Mutating a minibinder against an archaeal disaggregatase related repeat protein

The surface this binder covers is a stretch of strands and loops on a disaggregatase related repeat protein from Archaea. It is rich in acidic side chains, with a leucine and isoleucine patch in one area and a group of aromatic residues in another.

The target sequence, which may be one domain of the protein, is: MNRIFWIVAMTALLGTTAEAFDLTGDWEAEGADFYIRQVNDTIWWYGENSAEEPTWTSVACGTVEGDTVSVNWADVPKGNATIMGTAVLKVISEDELQLVDQTGGFGGEDWEGLKLLRINRGF

The starting design, a 68-residue minibinder, is: SEIERLKRILAILRTIRDTIIEALENDGDVSPETIKKVRIFLLRIIRNLVKEIRALKRELGLPDNEVQ

Modelled complex:
């Protein structure tokens, strides 16, 4: 009885600790800027490959479960691209995300090496 | 082509970045905050080359297959 209680309590504490990272902030990849907002388990972002004359701009919405971020993304009209898909990122640390899966062309040819690095927390 | 040459340089820069970061992480005396600053510095160098490749593709009328 006491060991089961401690196992459940430690599992609950670890789950709470796993949600300690708030991914809200400004992030950079090799060829793009991402602006991420997280509210509880829900995440949105806006991404662009240039502030001035982007060839693509994109929005995404999805969820954070543990260290896994899963989104649906779609290009929006500020840029000229018109594709959409999914992306799965792993939270490596509070300041580093690694793309681990995608559909639709997220990350381009070198998508398997794509990382996002946090520049600041934004707000 | 010039684009292919710049892409080979990009691959070299990525390898240098990974080697430097791995060395810093294994040092034990380098703070996580310092490693983060070095990661961002190396990222910014790579971003400059990516911007040059994008600009050259634009001049040549080639498709841009970058990150979404």
């Amino acid at each position: 009885m006491n060991r089961i209680f401690w196992i459940v309590a430690m599992t609950a504490l670890l789950g709470t600790t796993a949600e300690a990272f708030d991914l809200t902030g400004d992030w950079e990849a090799e060829g793009a800027d991402f602006y991420i907002r997280q509210v509880n388990d829900t995440i949105w972002w806006y991404g662009e490959n240039s502030a001035e004359e982007p060839t693509w701009t994109s929005v995404a919405c999805g969820t954070v479960e543990g260290d896994t971020v899963s989104v649906n993304w779609a290009d929006v009209p500020k840029g000229n691209a018109t594709i959409m898909g999914t992306a799965v990122l792993k939270v490596i640390s509070e300041d580093e995300l690694q793309l681990v899966d995608q559909t639709g062309g997220f990350g381009g040819e070198d998508w398997e090496g794509l990382k996002l690095l946090r520049i600041n927390r934004g707000f | 082509s010039e684009i292919e040459r710049l892409k080979r340089i990009l691959a070299i820069l990525r390898t240098i970045r990974d080697t430097i970061i791995e060395a810093l992480e294994n040092d034990g005396d380098v703070s996580p905050e310092t490693i983060k600053k070095v990661r961002i510095f190396l990222l910014r160098i790579i971003r400059n080359l990516v911007k040059e490749i994008r600009a050259l593709k634009r001049e040549l009328g080639l498709p841009d297959n970058e990150v979404q």

All structures and effects on binding here come from prediction, so they are presumably reasonable guesses, but none is measured.

At the start, the binder's second helix lies across target Glu28, Glu30, Leu117 and Ile119. From the first helix, binder Arg14 and Arg17 form salt bridges with target Glu30, while the binder's C-terminal tail reaches target Trp56 and Phe106. Each mutant is made from, and compared with, the best design so far, which I call the reference. Mutations are always in the binder.

In the computational screen, Lys36 to His is predicted to strengthen binding. The lysine, in the second helix, rests against target Asp95 and forms a salt bridge with it. Histidine keeps the packing but trades the bridge for a hydrogen bond to the backbone of target Arg118, and binder Leu43 picks up target Ala29. The compact ring may simply fit here better than a flexible lysine. This mutant becomes the reference.

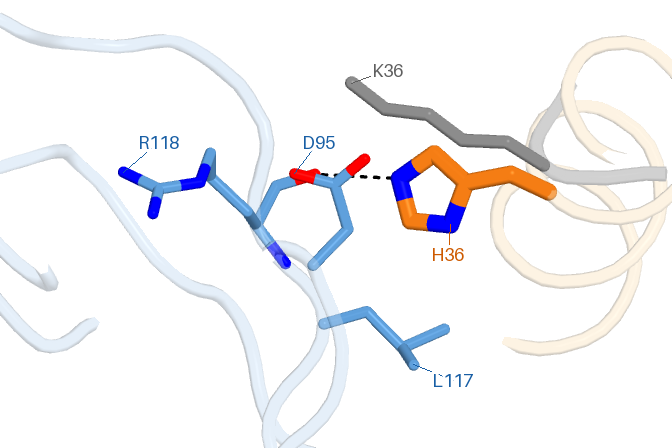
Lys36 to His, with the old side chain in gray, the new one in orange, and target Asp95, Leu117 and Arg118 in blue. Here and below, any dashes link polar atoms that lie close in one sampled model; some don't hold up in repeat predictions, and the text doesn't count them.

Scoring Val50 to Ile suggests unchanged binding to the target. Valine, further along the second helix, only grazes target Glu30 and Gly31. The longer isoleucine settles against Glu30, and binder Gln68 gains contact with target Ile83, but the added packing apparently counts for little. The reference keeps valine.

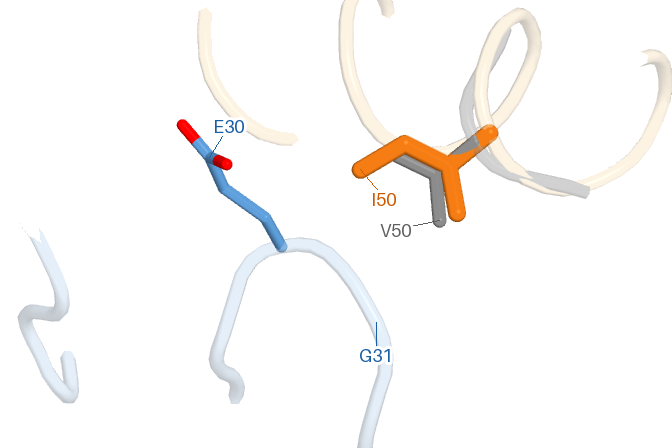
Val50 to Ile beside target Glu30 and Gly31.

If Gln68 is changed to Phe, the mutant is expected to match the reference as a binder. In the reference, this last residue of the tail lies against target Trp56 and Phe106. Phenylalanine sits on target Gly107 and Leu114 instead, while binder Val67 loses target Ile83 and Gly105. It looks like an even trade, and it is not kept.

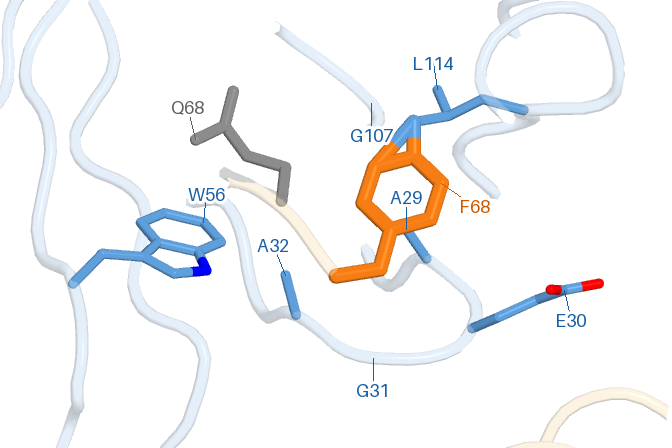
Gln68 to Phe among target residues including Trp56, Gly107 and Leu114.

For Val50 to Thr, the computed effect on binding is unfavorable. Threonine has nearly the shape of valine and brushes target Glu30 and Gly31 just as lightly. In the tail, binder Val67 shifts from target Ile83 and Gly105 to Trp56. The local contacts don't explain the loss, though an unpartnered hydroxyl in place of a methyl group could be costly. Valine stays.

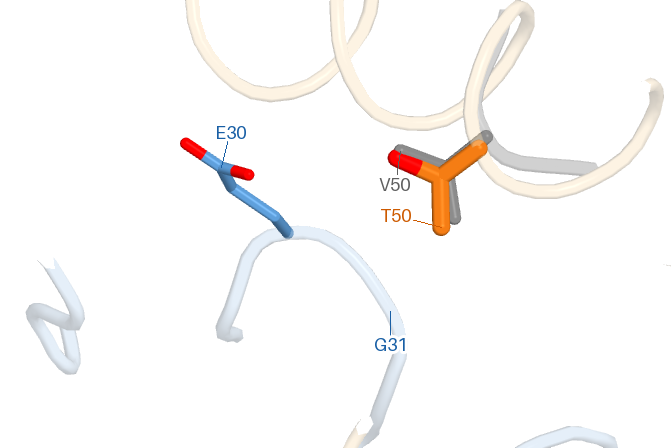
Val50 to Thr beside target Glu30 and Gly31.

Glu52 to Arg is predicted to leave binding unchanged. Neither side chain makes lasting contact with the target from this spot on the second helix. Reversing the charge might seem useful against an acidic surface, but it appears to do little without a partner in reach, so Glu52 remains.

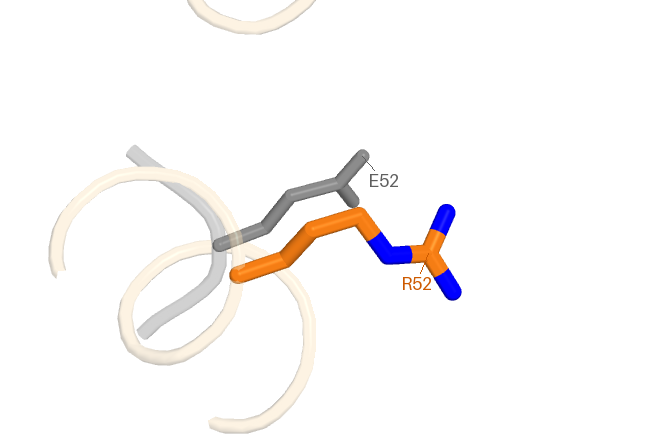
Glu52 to Arg, with no target residue near enough to be drawn.

Modelling Gln68 to His suggests about the same binding as the reference. Histidine keeps the glutamine's contacts with target Trp56 and Phe106, adds Trp73 and Ile83, and hydrogen bonds to target Asp75. Its backbone also bonds to that of target Gly107, while binder Val67 loses target Gly105. Contacts made by a chain's last residue may be too easily rearranged to add much. The mutation is left out.

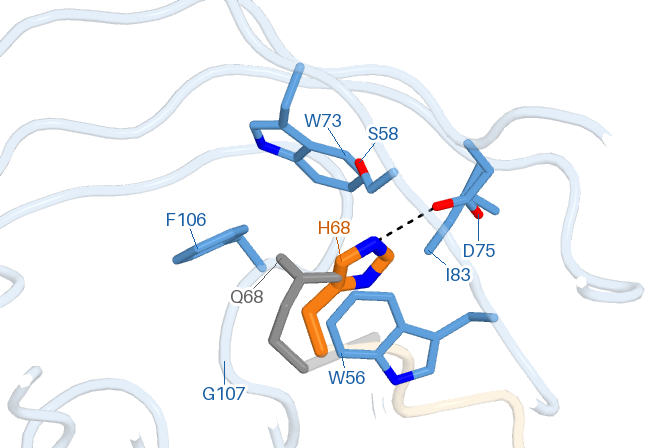
Gln68 to His among target residues including Trp56, Trp73, Asp75, Ile83 and Phe106.

If Arg39 is changed to Lys, the mutant is expected to outperform the reference. Both residues reach from the second helix to form a salt bridge with target Glu96 and lean on target Leu117. Arginine, however, also brings its charge close to target Lys115, and lysine avoids this. Relief of that repulsion is a likely explanation, perhaps helped by binder His36 now touching Leu117. The new reference carries His36 and Lys39.

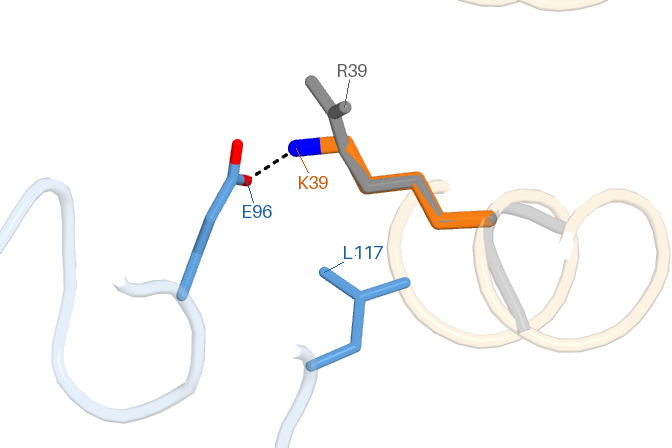
Arg39 to Lys beside target Glu96 and Leu117.

On this new background, Val50 to Ile has a computed effect on binding that is again neutral. Isoleucine once more turns a glancing contact with target Glu30 into proper packing. In the tail, binder Gln68 gains target Ser58, and binder Val67 loses a backbone hydrogen bond with target Gly108. The extra bulk seems tolerated but unrewarded, and the reference stands.

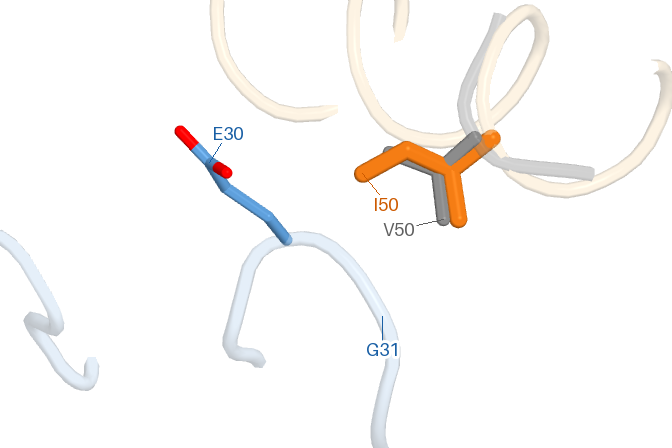
Val50 to Ile on the Lys39 background, with target Glu30 and Gly31.

In the screen, Arg47 to Lys is predicted to weaken binding. This second-helix arginine lies against target Glu28 and Glu30, forms salt bridges with Glu28 and Asp33, and hydrogen bonds to the target backbone at Ala29 and Ala32. Lysine keeps the salt bridges and touches Ala29 and Glu30, but the backbone bonds disappear, as does the one between binder Val67 and target Gly108. Charge alone seems insufficient, probably because arginine's flat guanidinium group can spread hydrogen bonds over more partners. Arg47 is retained.

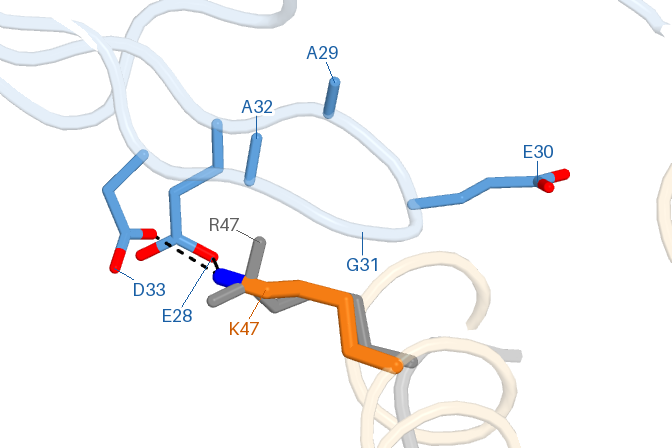
Arg47 to Lys against the target segment from Glu28 to Asp33.

Scoring Val50 to Asn suggests poorer binding to the target. Where valine makes only slight contact, asparagine hydrogen bonds to the backbone of target Glu30, but binder Arg54 loses its bond to the backbone of target Gly31. Taken with threonine and isoleucine, this hints that position 50 prefers a nonpolar side chain, even when a polar one finds a partner. The mutant is dropped.

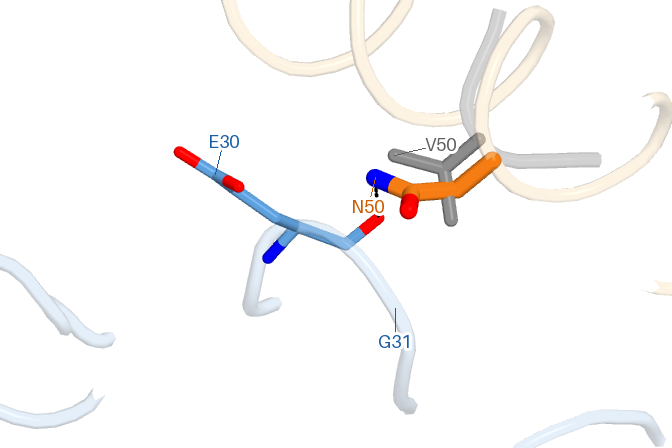
Val50 to Asn beside target Glu30 and Gly31.

With Glu66 changed to Arg, the design is expected to bind better than the reference. The glutamate, in the tail, hardly reaches target Trp56. Arginine lies against target Trp56 and Ile83, forms a salt bridge with Asp75, and makes a main-chain hydrogen bond with the backbone of Gly108. This plausibly suits the site twice over, since arginine packs well on aromatic rings and its charge complements an aspartate that glutamate would repel. Arg66 joins His36 and Lys39 in the reference.

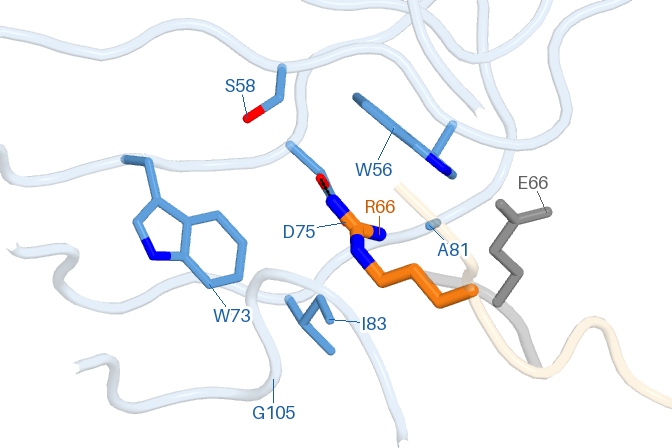
Glu66 to Arg among target residues including Trp56, Trp73, Asp75 and Ile83.

For Leu43 to Gln, the computed effect on binding is nil. Leucine, in the second helix, covers target Glu28, Ala29, Glu30 and Leu117. Glutamine swaps the packing on Glu28 for a hydrogen bond to its backbone and keeps the rest, while binder Gln68 loses target Phe106. The new bond may just offset the cost of burying a polar group. Leucine stays.

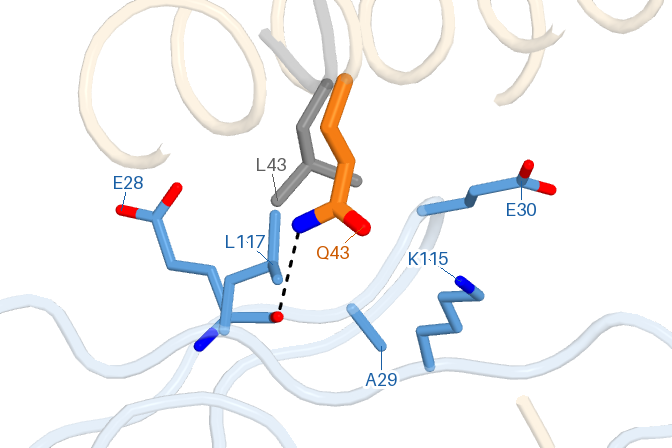
Leu43 to Gln with target Glu28, Ala29, Glu30, Lys115 and Leu117.

Arg44 to Phe is predicted to weaken binding. The arginine reaches from the second helix to form a salt bridge with target Glu28, whereas phenylalanine finds no stable contact at all. Giving up a charge pair for nothing in return is the likely cause, and the reference is unchanged.

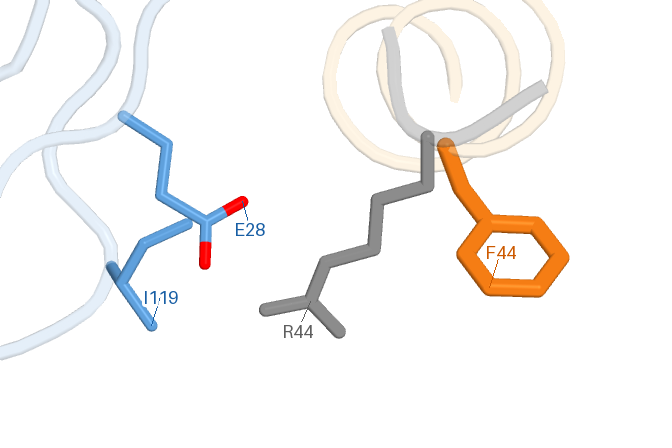
Arg44 to Phe near target Glu28 and Ile119.

Modelling Ile40 to Val suggests no real change in binding. Both side chains sit on the hydrophobic patch of target Leu117 and Ile119, although neighboring binder Lys39 loses its contact with Leu117 in the mutant. The smaller branched residue seems to cover the patch adequately, but with no gain the reference keeps isoleucine.

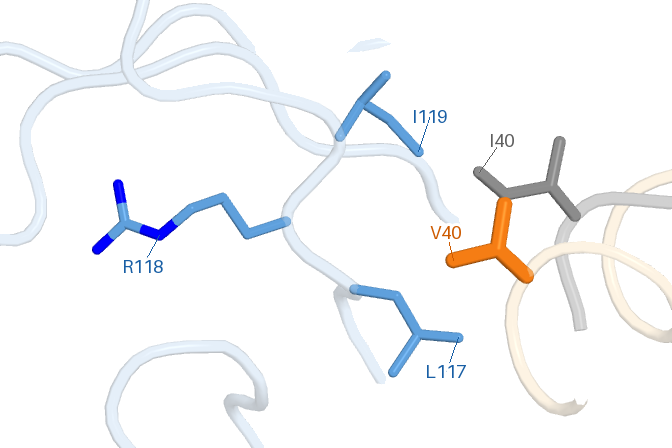
Ile40 to Val beside target Leu117, Arg118 and Ile119.

If Arg44 is changed to Tyr, the reference is expected to remain the better binder. Unlike phenylalanine, tyrosine does engage target Glu28, through packing and a hydrogen bond, while binder Arg54 stops packing against target Asn49. A neutral hydrogen bond is apparently no substitute for the salt bridge, so the mutation is discarded.

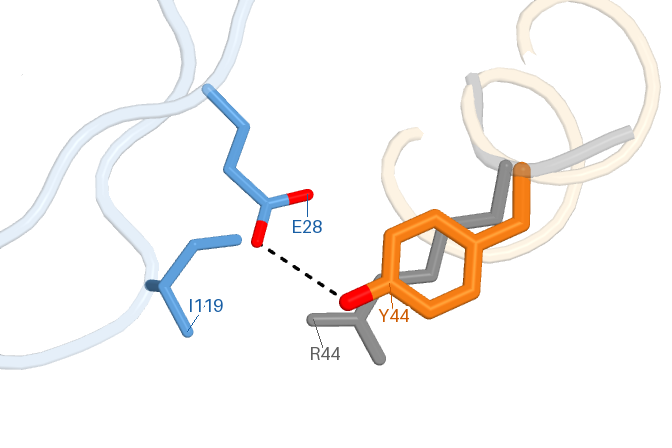
Arg44 to Tyr near target Glu28 and Ile119.

For Arg47 to Phe, the computed effect on binding is unfavorable. The ring lies over target Glu28, Glu30, Gly31 and Ala32, but it can make none of the arginine's salt bridges or side-chain hydrogen bonds. Elsewhere, binder Arg54 gains target Thr55 and binder Gln68 loses target Phe106. Filling the space presumably cannot make up for leaving these acids and carbonyls without their partner. The reference stands.

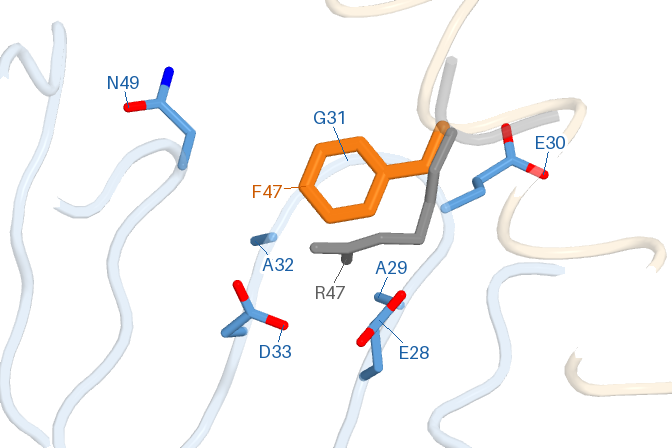
Arg47 to Phe with target Glu28 through Asp33 and Asn49.

In the screen, Arg47 to Gln is predicted to weaken binding. Glutamine keeps the hydrogen bond to the backbone of target Ala29 and touches Glu30 and Gly31, but the salt bridges and the bond to Ala32 are gone. Binder Gln68 also lets go of target Trp56 and Phe106, while binder Arg66 gains packing on target Gly108. Lysine offers the charge and glutamine some of the backbone bonding, yet the site seems to want both together. Arginine stays.

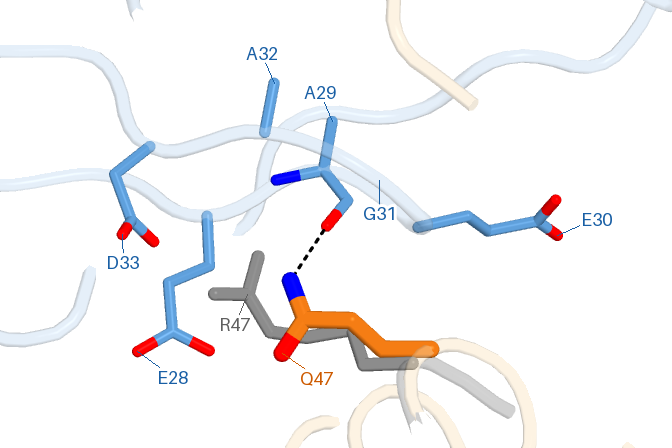
Arg47 to Gln against the target segment from Glu28 to Asp33.

Scoring Arg44 to Val suggests poorer binding to the target. The short, nonpolar valine loses the salt bridge to target Glu28 and makes no persistent contact in its place. Phenylalanine, tyrosine and valine differ in size and polarity, so the missing positive charge is the most likely common cause. Arg44 is kept.

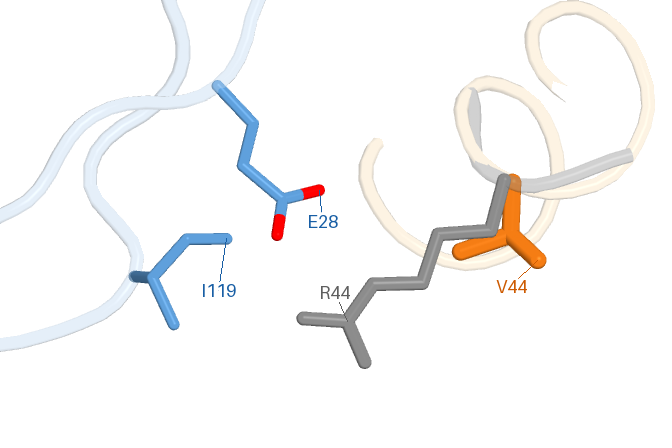
Arg44 to Val near target Glu28 and Ile119.

If Arg66 is changed to Ala, the mutant is expected to bind less well than the reference. Alanine still touches target Ile83, but it loses the packing on Trp56, the salt bridge with Asp75 and the backbone bond with Gly108. This suggests that the arginine contributes in its own right, beyond removing the original glutamate's negative charge, and it remains in place.

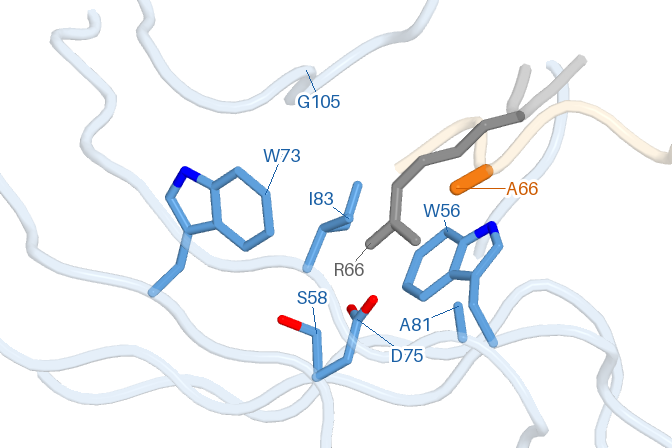
Arg66 to Ala among target residues including Trp56, Trp73, Asp75 and Ile83.

The best design overall therefore carries Lys36 to His, Arg39 to Lys and Glu66 to Arg. It is predicted to bind far better than the starting design, and its interface is modelled with confidence.

Its sequence is: SEIERLKRILAILRTIRDTIIEALENDGDVSPETIHKVKIFLLRIIRNLVKEIRALKRELGLPDNRVQ

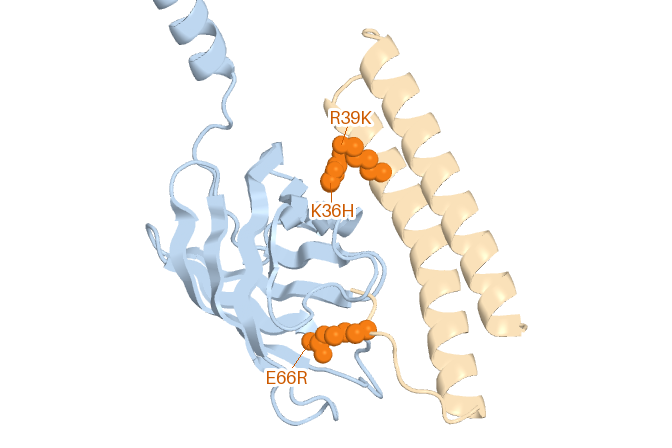
The whole final complex, with the target in pale blue, the binder in pale orange, and the changed side chains His36, Lys39 and Arg66 as orange spheres.

So what does this target want from a binder? The predictions favor positive charges placed where they meet particular acids. Binder position 47 does best with arginine, which pairs with target Glu28 and Asp33 while bonding to the backbone between them. Arginine is also favored at binder position 44, facing target Glu28, and at 66, where it combines a salt bridge to target Asp75 with packing on Trp56 and Ile83. At binder position 39, lysine is preferred, reaching target Glu96 without crowding Lys115, and at 36 a histidine bonded to the target backbone beats a salt-bridging lysine. Binder Arg14 and Arg17 keep their bridges to target Glu30, but their importance is untested.

Between these polar anchors, the predictions allow more freedom in the binder: isoleucine or valine at 40 over target Leu117 and Ile119, leucine or glutamine at 43, valine or isoleucine at 50, and glutamine, phenylalanine or histidine at 68. They argue against polar residues at 50, uncharged ones at 44, glutamate or alanine at 66, and replacing Arg47 even with lysine. They also give no reward for adding positive charge away from the interface at 52, or for merely collecting more contacts at the tip of the tail.